Side-chain changes in a minibinder against a plant thioredoxin domain

The target is a thioredoxin domain-containing protein from Mesangiospermae: MRMGNIFTSLCFLSKLWSTNDDDDDDDDSCCHVNFSGGNVTLITTKESWEQKIEEARKDNKIVIANFSASWCRPCKMIAPFYCELSEKQPSLRFLVVDVDELSDLSSSWEVKATPTFFFIKDGKKFDSLLGANKTELENKITTIIDSKTPCQP

The starting binder has 66 residues: GKEVELHEVRPLKDGYAVYAEVYDYDTGNEYPANVVFKKKYLKNPYPLSDFSESQIKEIKEFIRQW

Here is the predicted structure of the unmutated complex.
């Protein structure tokens, strides 16, 4: 009677190439982020992480990095909202990092809870949010956008 | 103030994750998270009663800083 653990492992794999209908319960949210027009990038290697951070620095764009895990129910619960935010705010760079795939990176950033969102400018973290707190995630993004996008005259 | 309710423990490759519900009385927000331990702390990962008082205090204090 210990069946639930296998289910969690398969959910992450299906996120990478999902073309399923789904919303049932094991399939989730991050899979839909990679449709055309989506702004969420799944980071699978440390090299890709470094590349995306440097690209954002050169473009003078702020990065939001979502340190997540396939076994993490709070991560699954907030993932559709994260994807939705990425579409609404194309001026920001939205990344997702699986803490088990990139455990050294996650450790060096001292990730002790999932999800953890880091807000990064010029390669340096300037804010963070721990937990699947949709209200605060949106508040922090709104604050960033208001400070970067000047009102017209 | 935050108030934290710990619920479940899930084993990981090199540690454990504890499912928590966080209640922020200052904002009225409630939200879930998994708190990750990097080292094995439990013989039996299912019951929270296997956590020491100091481990529980550390988890709650860590969340309080959020």
């Amino acid at each position: 009677m210990r069946m639930g653990n296998i289910f969690t492992s398969l959910c992450f794999l299906s996120k990478l190439w999902s073309t399923n209908d789904d919303d049932d319960d094991d399939d989730d949210s991050c899979c839909h982020v990679n449709f055309s027009g989506g702004n969420v990038t799944l980071i699978t290697t440390k090299e890709s992480w470094e590349q995306k951070i440097e690209e954002a620095r050169k473009d003078n764009k702020i990065v939001i990095a979502n340190f997540s895990a396939s076994w993490c129910r709070p991560c699954k619960m907030i993932a559709p909202f994260y994807c939705e935010l990425s579409e609404k705010q194309p001026s920001l760079r939205f990344l997702v990092v699986d803490v088990d795939e990139l455990s050294d990176l996650s450790s060096s950033w001292e990730v002790k809870a999932t999800p953890t969102f880091f807000f990064i400018k010029d390669g340096k973290k300037f804010d963070s949010l721990l937990g699947a707190n949709k209200t605060e995630l949106e508040n922090k993004i709104t604050t960033i956008i208001d400070s970067k996008t000047p009102c017209q005259p | 103030g935050k108030e934290v309710e710990l619920h479940e423990v899930r084993p990981l490759k090199d540690g454990y994750a504890v499912y928590a519900e966080v209640y922020d009385y200052d904002t009225g927000n409630e939200y879930p998270a998994n708190v990750v331990f990097k080292k094995k702390y439990l013989k039996n990962p299912y019951p929270l009663s296997d956590f020491s008082e100091s481990q529980i205090k550390e988890i709650k204090e860590f969340i309080r800083q959020w």

The site takes in the target's W71, C72, R73 and P74, the loop from K112 to T114, and the stretch from L130 to N133. The binder lays its third strand across this surface, with backbone hydrogen bonds from its P32, N34 and V36 to target A132, T114 and K112, respectively. Residues numbered above 66 always belong to the target.

All structures and binding outcomes here are computed, not measured. Each variant is made from the best design so far, the parent, and its changes are carried forward only if it ranks higher.

Versus the parent, Y19->K is predicted to bind far worse. Y19, on the binder's second strand, rests against target R73 and P74, and with lysine there is no reliable model of the complex. Losing the ring and bringing a positive charge near R73 could both contribute.

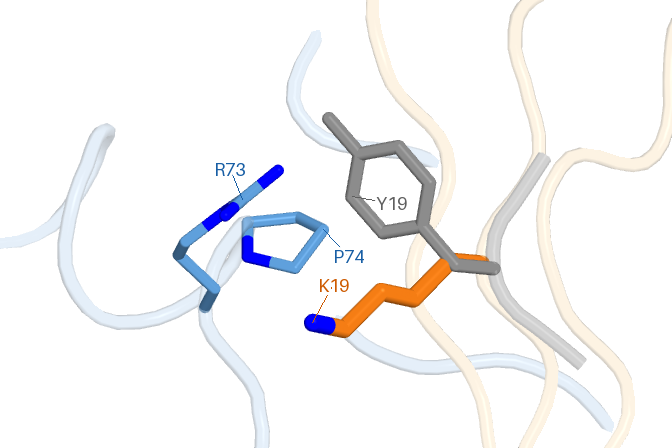
Y19->K beside target R73 and P74, with the old side chain gray, the new one orange and target residues blue. Each close-up shows one of several predicted models, with close polar atoms joined by dashes; the description keeps to bonds found in a majority of the models.

The R10->M/F62->Y/W66->Y variant's predicted affinity increases. On the first strand, M10 touches target W71 as arginine does. In the helix, Y62 keeps the K112 contact, reaches A113 and L130, and hydrogen-bonds to the backbone of E110 and K112, presumably through its added hydroxyl. Terminal Y66 trades A113 for S128 while keeping L130. Binder I63 also gains L130, and Y31 loses A132. The new hydrogen bonds are a tempting explanation, but no change is isolated. This variant becomes the parent.

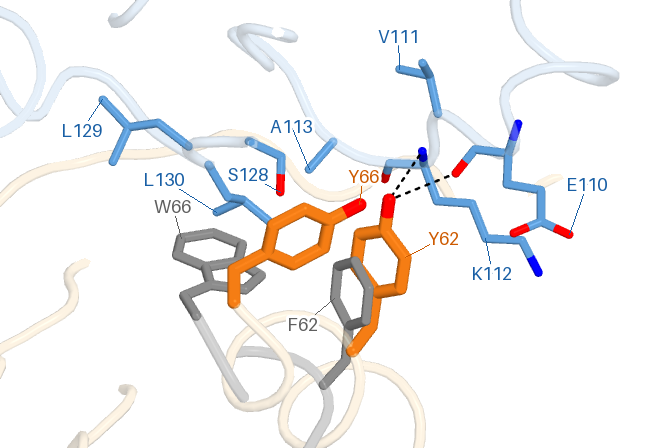
F62->Y and W66->Y with target E110, K112, A113, S128 and L130.

N34->Y/Y62->F/Y66->Q is a large loss for predicted binding, and its placement on the target is uncertain. In the parent, N34 sits against W71 and P74, where tyrosine may be too bulky. F62 also lacks the hydroxyl for side-chain hydrogen bonding, and Q66 removes a ring from beside L130.

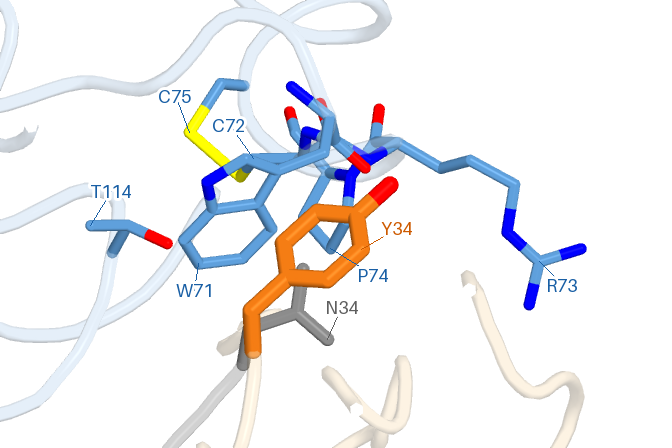
N34->Y overlaid on the parent's pose, with target W71, P74 and T114.

What N34->Y/V35->F/V36->F does to modelled binding is reduce it sharply. Three consecutive residues of the third strand become aromatic, including those that pair with target T114 and K112. Crowding is plausible, though there is no dependable pose to confirm it.

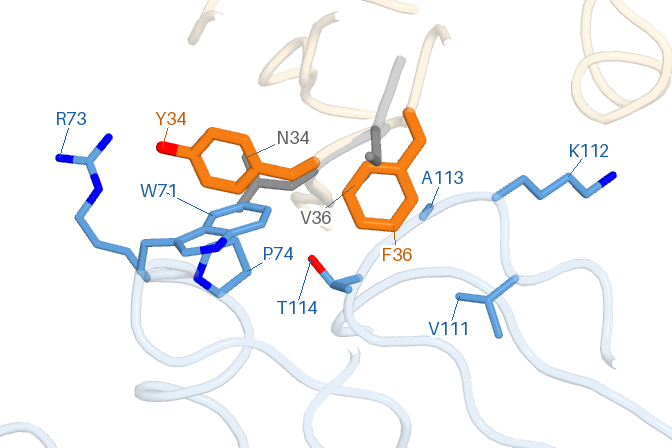
N34->Y and V36->F with target W71, P74, K112 and T114.

Carrying Y19->D/N29->T/A33->H, the binder is expected to form a far weaker interaction than the parent. It docks differently, with position 19 leaving R73 and P74 and position 29 leaving T135. H33 touches L130 and hydrogen-bonds to its backbone, where alanine only grazes the surface, so a new hydrogen bond need not mean a better design.

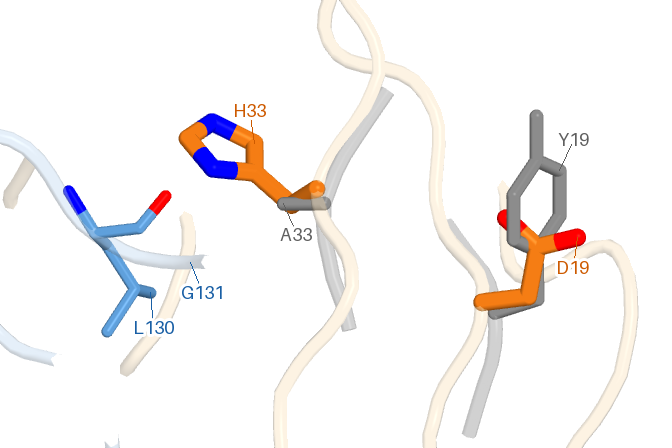
A33->H and Y19->D with target L130 and G131.

Judged against the parent, A33->I/V36->A/Y66->R confers diminished predicted binding. I33 gains a firmer contact with L130, while R66 keeps L130 but loses S128. The binder adopts another pose, in which A36 lies against W71 and C72 and pairs with T114 instead of K112. That suggests the strand has slipped out of its original register.

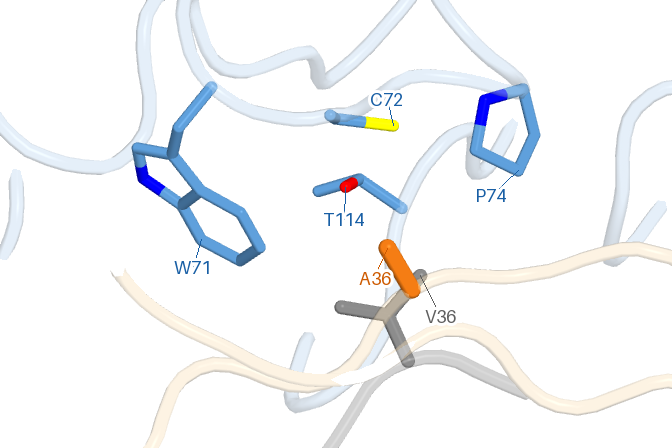
V36->A with target W71, C72, P74 and T114.

Versus the parent, Y31->T/A33->K/Y66->L is computed to bind far worse. It removes the rings that meet target G131 and N133 (from Y31) and S128 and L130 (from Y66), and puts a long, charged side chain in the middle of the binding strand. No trustworthy pose emerges, so the cause stays open.

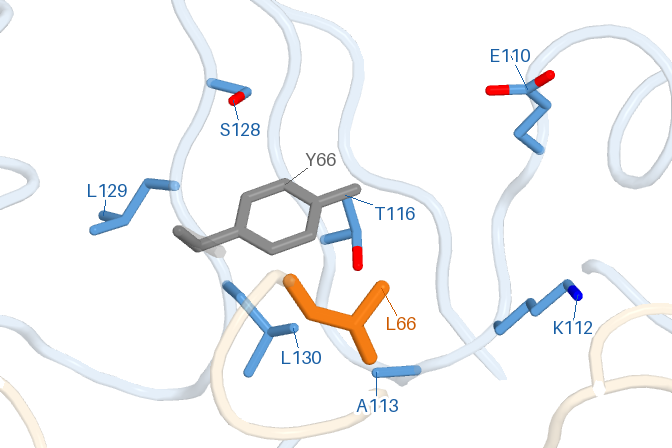
Y66->L overlaid on the parent's pose, with target K112, S128 and L130.

The P32->S/N34->Y/V35->Y variant's predicted affinity falls steeply, again without a well-defined complex. The parent's P32 nestles against P74, M77 and A132, and serine offers less nonpolar surface and less rigidity. The two tyrosines add bulk near the T114 pairing, which may matter as much or more.

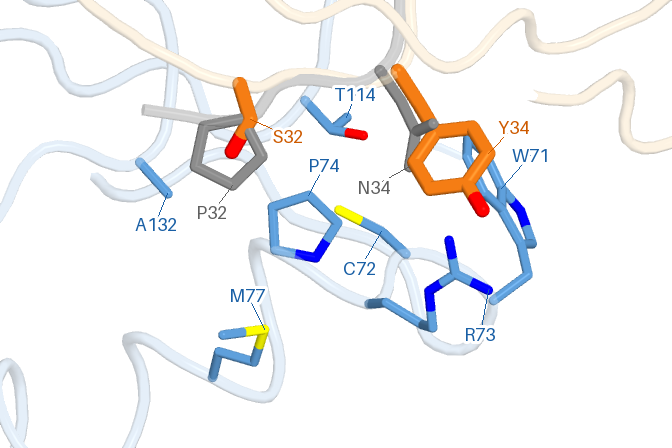
N34->Y and P32->S with target W71, P74, M77, T114 and A132.

V36->L is a loss for predicted binding. Leucine keeps the W71 contact and the backbone bond to K112, and adds packing against K112, but binder Y62 loses its hydrogen bond to E110. The longer side chain may disturb how Y62 meets that part of the target.

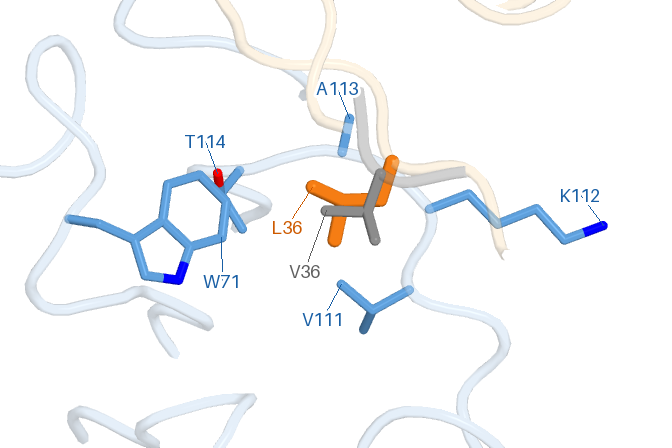
V36->L with target W71 and V111 through T114.

What V35->F/V36->L/Y66->Q does to modelled binding is improve it. V35 only brushes the target, whereas F35 settles against A113 and L130, a nonpolar patch suited to a phenyl ring. L36 touches W71 and K112, position 66 moves from S128 and L130 to K112, and binder Y31 gains L130. Y62 gives up its hydrogen bonds and its packing on K112. Since leucine alone ranks lower, the gain probably depends on F35, Q66 or the combination. All three pass into the new parent.

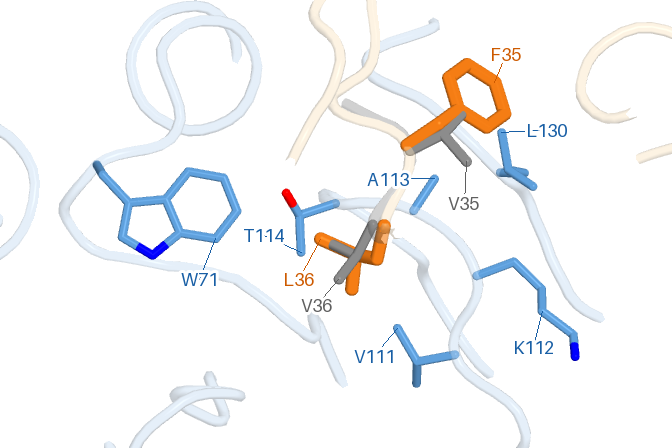
V36->L and V35->F with target W71, K112, A113 and L130.

Carrying M10->R, the binder is predicted to form a stronger interaction than the parent. Both side chains lie against target W71, so the contacts don't explain the difference, although a cation-pi interaction between arginine and the indole is possible. This variant becomes the parent, restoring the starting residue and suggesting that methionine was only a passenger in its earlier combination.

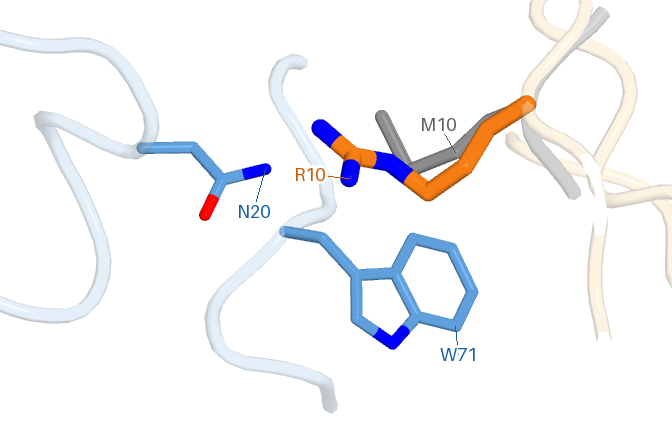
M10->R with target N20 and W71.

Judged against the parent, E30->D/Y62->S/Q66->R confers weaker computed binding. Position 30 skims N133 either way. R66 keeps the K112 contact and adds a hydrogen bond to its backbone, while S62 loses tyrosine's faint touch on K112. These contacts hardly account for the drop. Perhaps the ring at 62 supports the binder's fold, or arginine's charge is unwelcome beside a lysine.

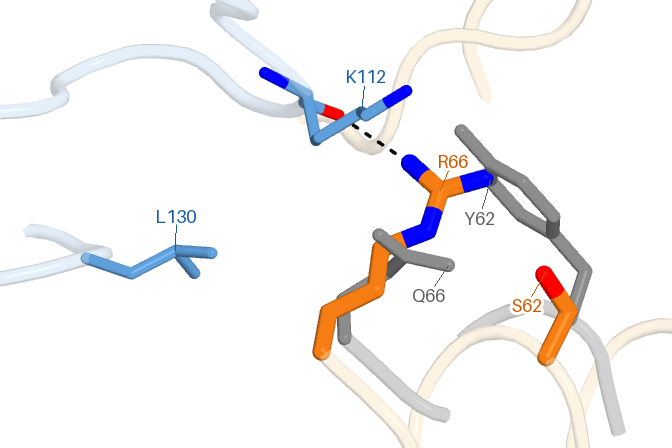
Q66->R and Y62->S with target K112 and L130.

Versus the parent, R10->K/L36->T/K38->G is predicted to bind far worse. In the altered pose K10 is off W71, T36 pairs with T114, and G38, in the following loop, takes over the backbone bond to K112. As in the variant containing A36, a smaller residue at 36 accompanies an apparent slip in register, though neither variant tests that change alone.

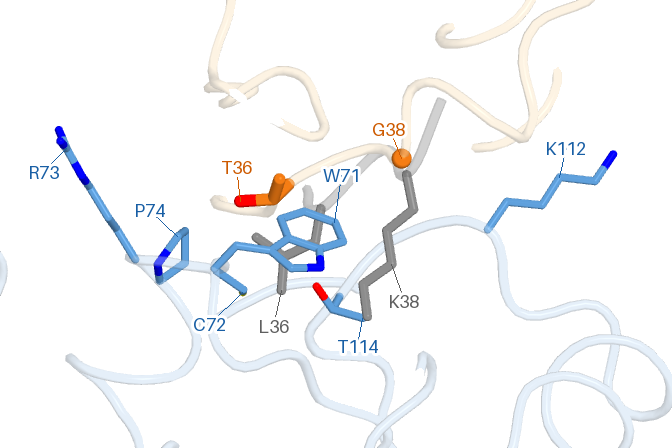
L36->T and K38->G with target W71, C72, K112 and T114.

The R10->N/N29->Y/N34->I variant's expected affinity decreases greatly. N10 no longer holds W71, and the binder shifts, with its Y29 meeting T135 and its Y46 meeting K112. I34 retains asparagine's contacts with W71 and C72 and the T114 backbone bond, and adds P74. Losing either the arginine or the amide at 34 could be responsible.

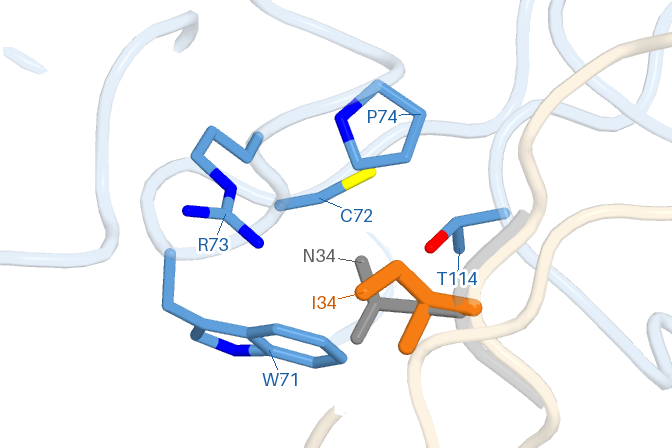
N34->I with target W71, C72, P74 and T114.

P32->M/A33->Y/L36->D is a heavy loss for predicted binding. The binder sits differently: M32 leaves A132 and takes the place N34 normally holds, beside W71 and C72 and paired with T114. Y33 scarcely reaches K112 and A113, and D36 has no lasting contact. A short, charged aspartate is probably a poor substitute for leucine against W71.

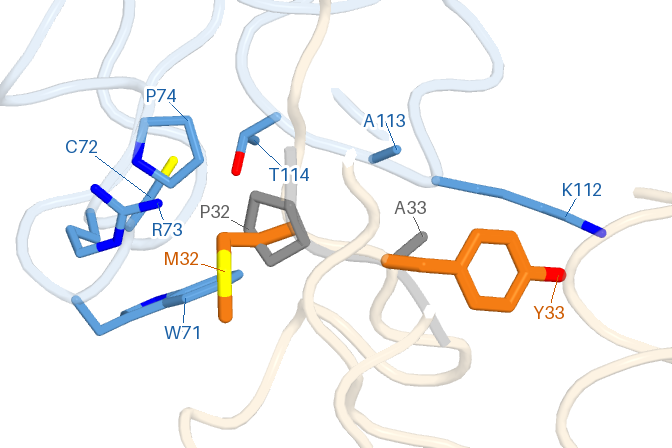
P32->M and A33->Y with target W71, C72, P74 and K112 through T114.

What H7->K/P32->E/N34->Y does to computed binding is reduce it severely. Position 7 stays clear of the target, and the backbone bonds to A132 and T114 survive. E32 keeps P74 but loses proline's packing against A132, and binder Y31 loses N133. New contacts from Y34 to P74 and from L36 to A113 evidently do not compensate.

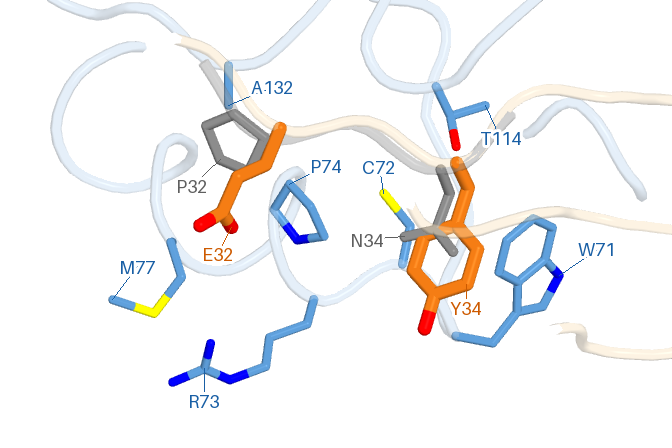
N34->Y and P32->E with target W71, P74, T114 and A132.

Carrying N34->Y alone, the binder forms a far weaker modelled interaction than the parent. Tyrosine keeps W71, C72 and the T114 bond and adds P74, but the pose shifts, bringing binder L36 onto A113 and Y46 onto K112. The ring may fit only by displacing the strand. This change is enough by itself for a large drop, so its companions in earlier variants cannot be judged from those results.

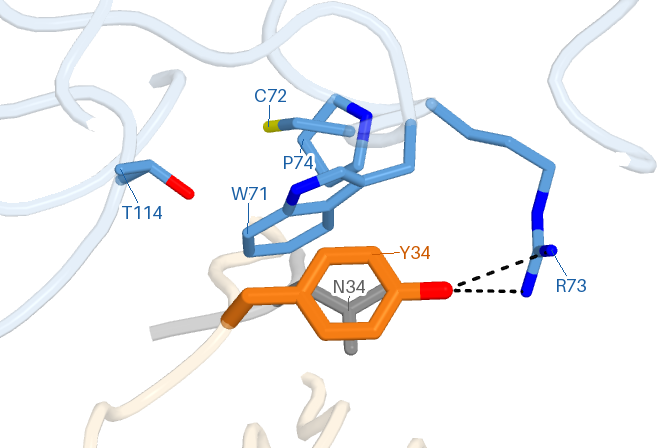
N34->Y with target W71 through P74 and T114.

Judged against the parent, R10->K/N34->Y/F51->L confers much poorer predicted binding. K10 stays on W71, and loop position 51 has no stable target contact before or after. Y34 again adds P74 in a shifted pose and now hydrogen-bonds to R73 as well, yet it remains the likeliest cause.

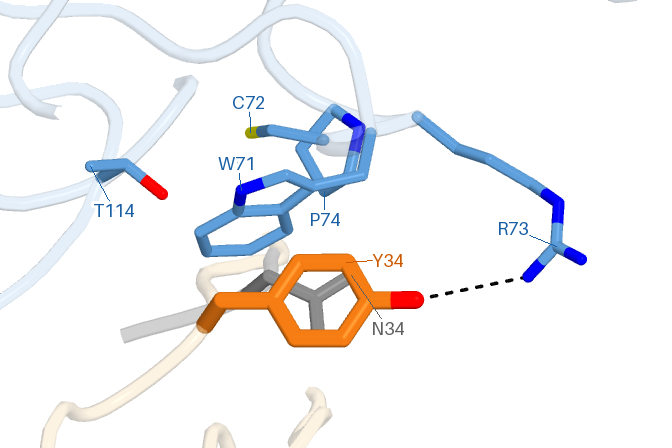
N34->Y with target W71, C72, R73, P74 and T114.

Versus the parent, N34->L is predicted to bind far worse. Leucine preserves asparagine's contacts and adds P74, while binder Y31 trades L130 for A132 and P32 gains M77. The contacts alone don't explain so large a loss. Because leucine is only modestly bigger, the inference that also fits isoleucine and tyrosine is that this spot needs a side chain that is both compact and polar.

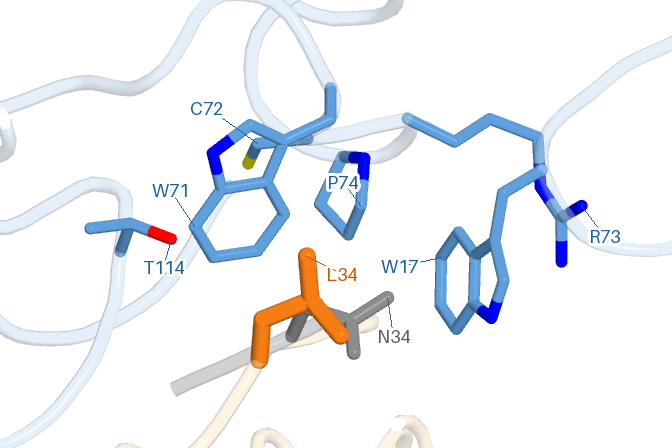
N34->L with target W71, C72, P74 and T114.

The best design overall is the M10->R variant, which differs from the start by V35->F/V36->L/F62->Y/W66->Q. Its interface is modelled with confidence, and it is predicted to bind far better than the start.

Its sequence is: GKEVELHEVRPLKDGYAVYAEVYDYDTGNEYPANFLFKKKYLKNPYPLSDFSESQIKEIKEYIRQQ

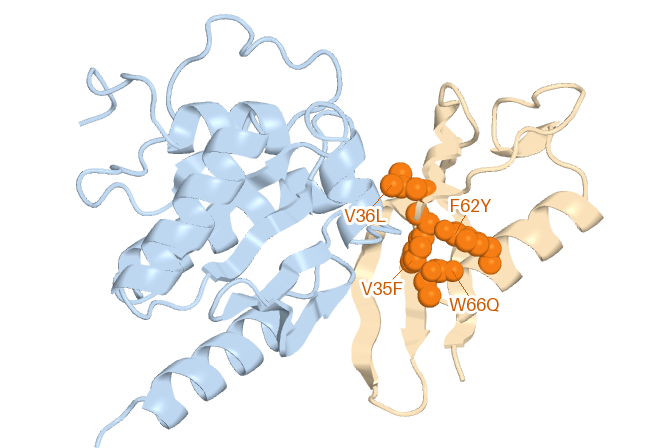
The whole final complex, with the target pale blue, the binder pale orange and side chains that differ from the start as orange spheres.

For this target, the predictions favor a binder strand held in register, with positions 32, 34 and 36 pairing with the backbone of target A132, T114 and K112. The clearest side-chain preferences, each tested alone, are asparagine at 34 beside W71 and C72, tyrosine over lysine at 19 against R73 and P74, and arginine over methionine at 10 against W71. With support only from combinations, they also favor proline at 32 against P74 and A132, and aromatic rings at 31 and 35 around L130. Leucine at 36 is favored only together with F35 and Q66, and the separate contributions of Y62 and Q66 are unresolved.

The predictions disfavor aromatic or larger aliphatic residues at 34, charge at 19, and combinations that put a small or polar residue at 36 and move the strand. Extra contacts or hydrogen bonds bring no predicted benefit in the variants where the strand is displaced or N34 is lost.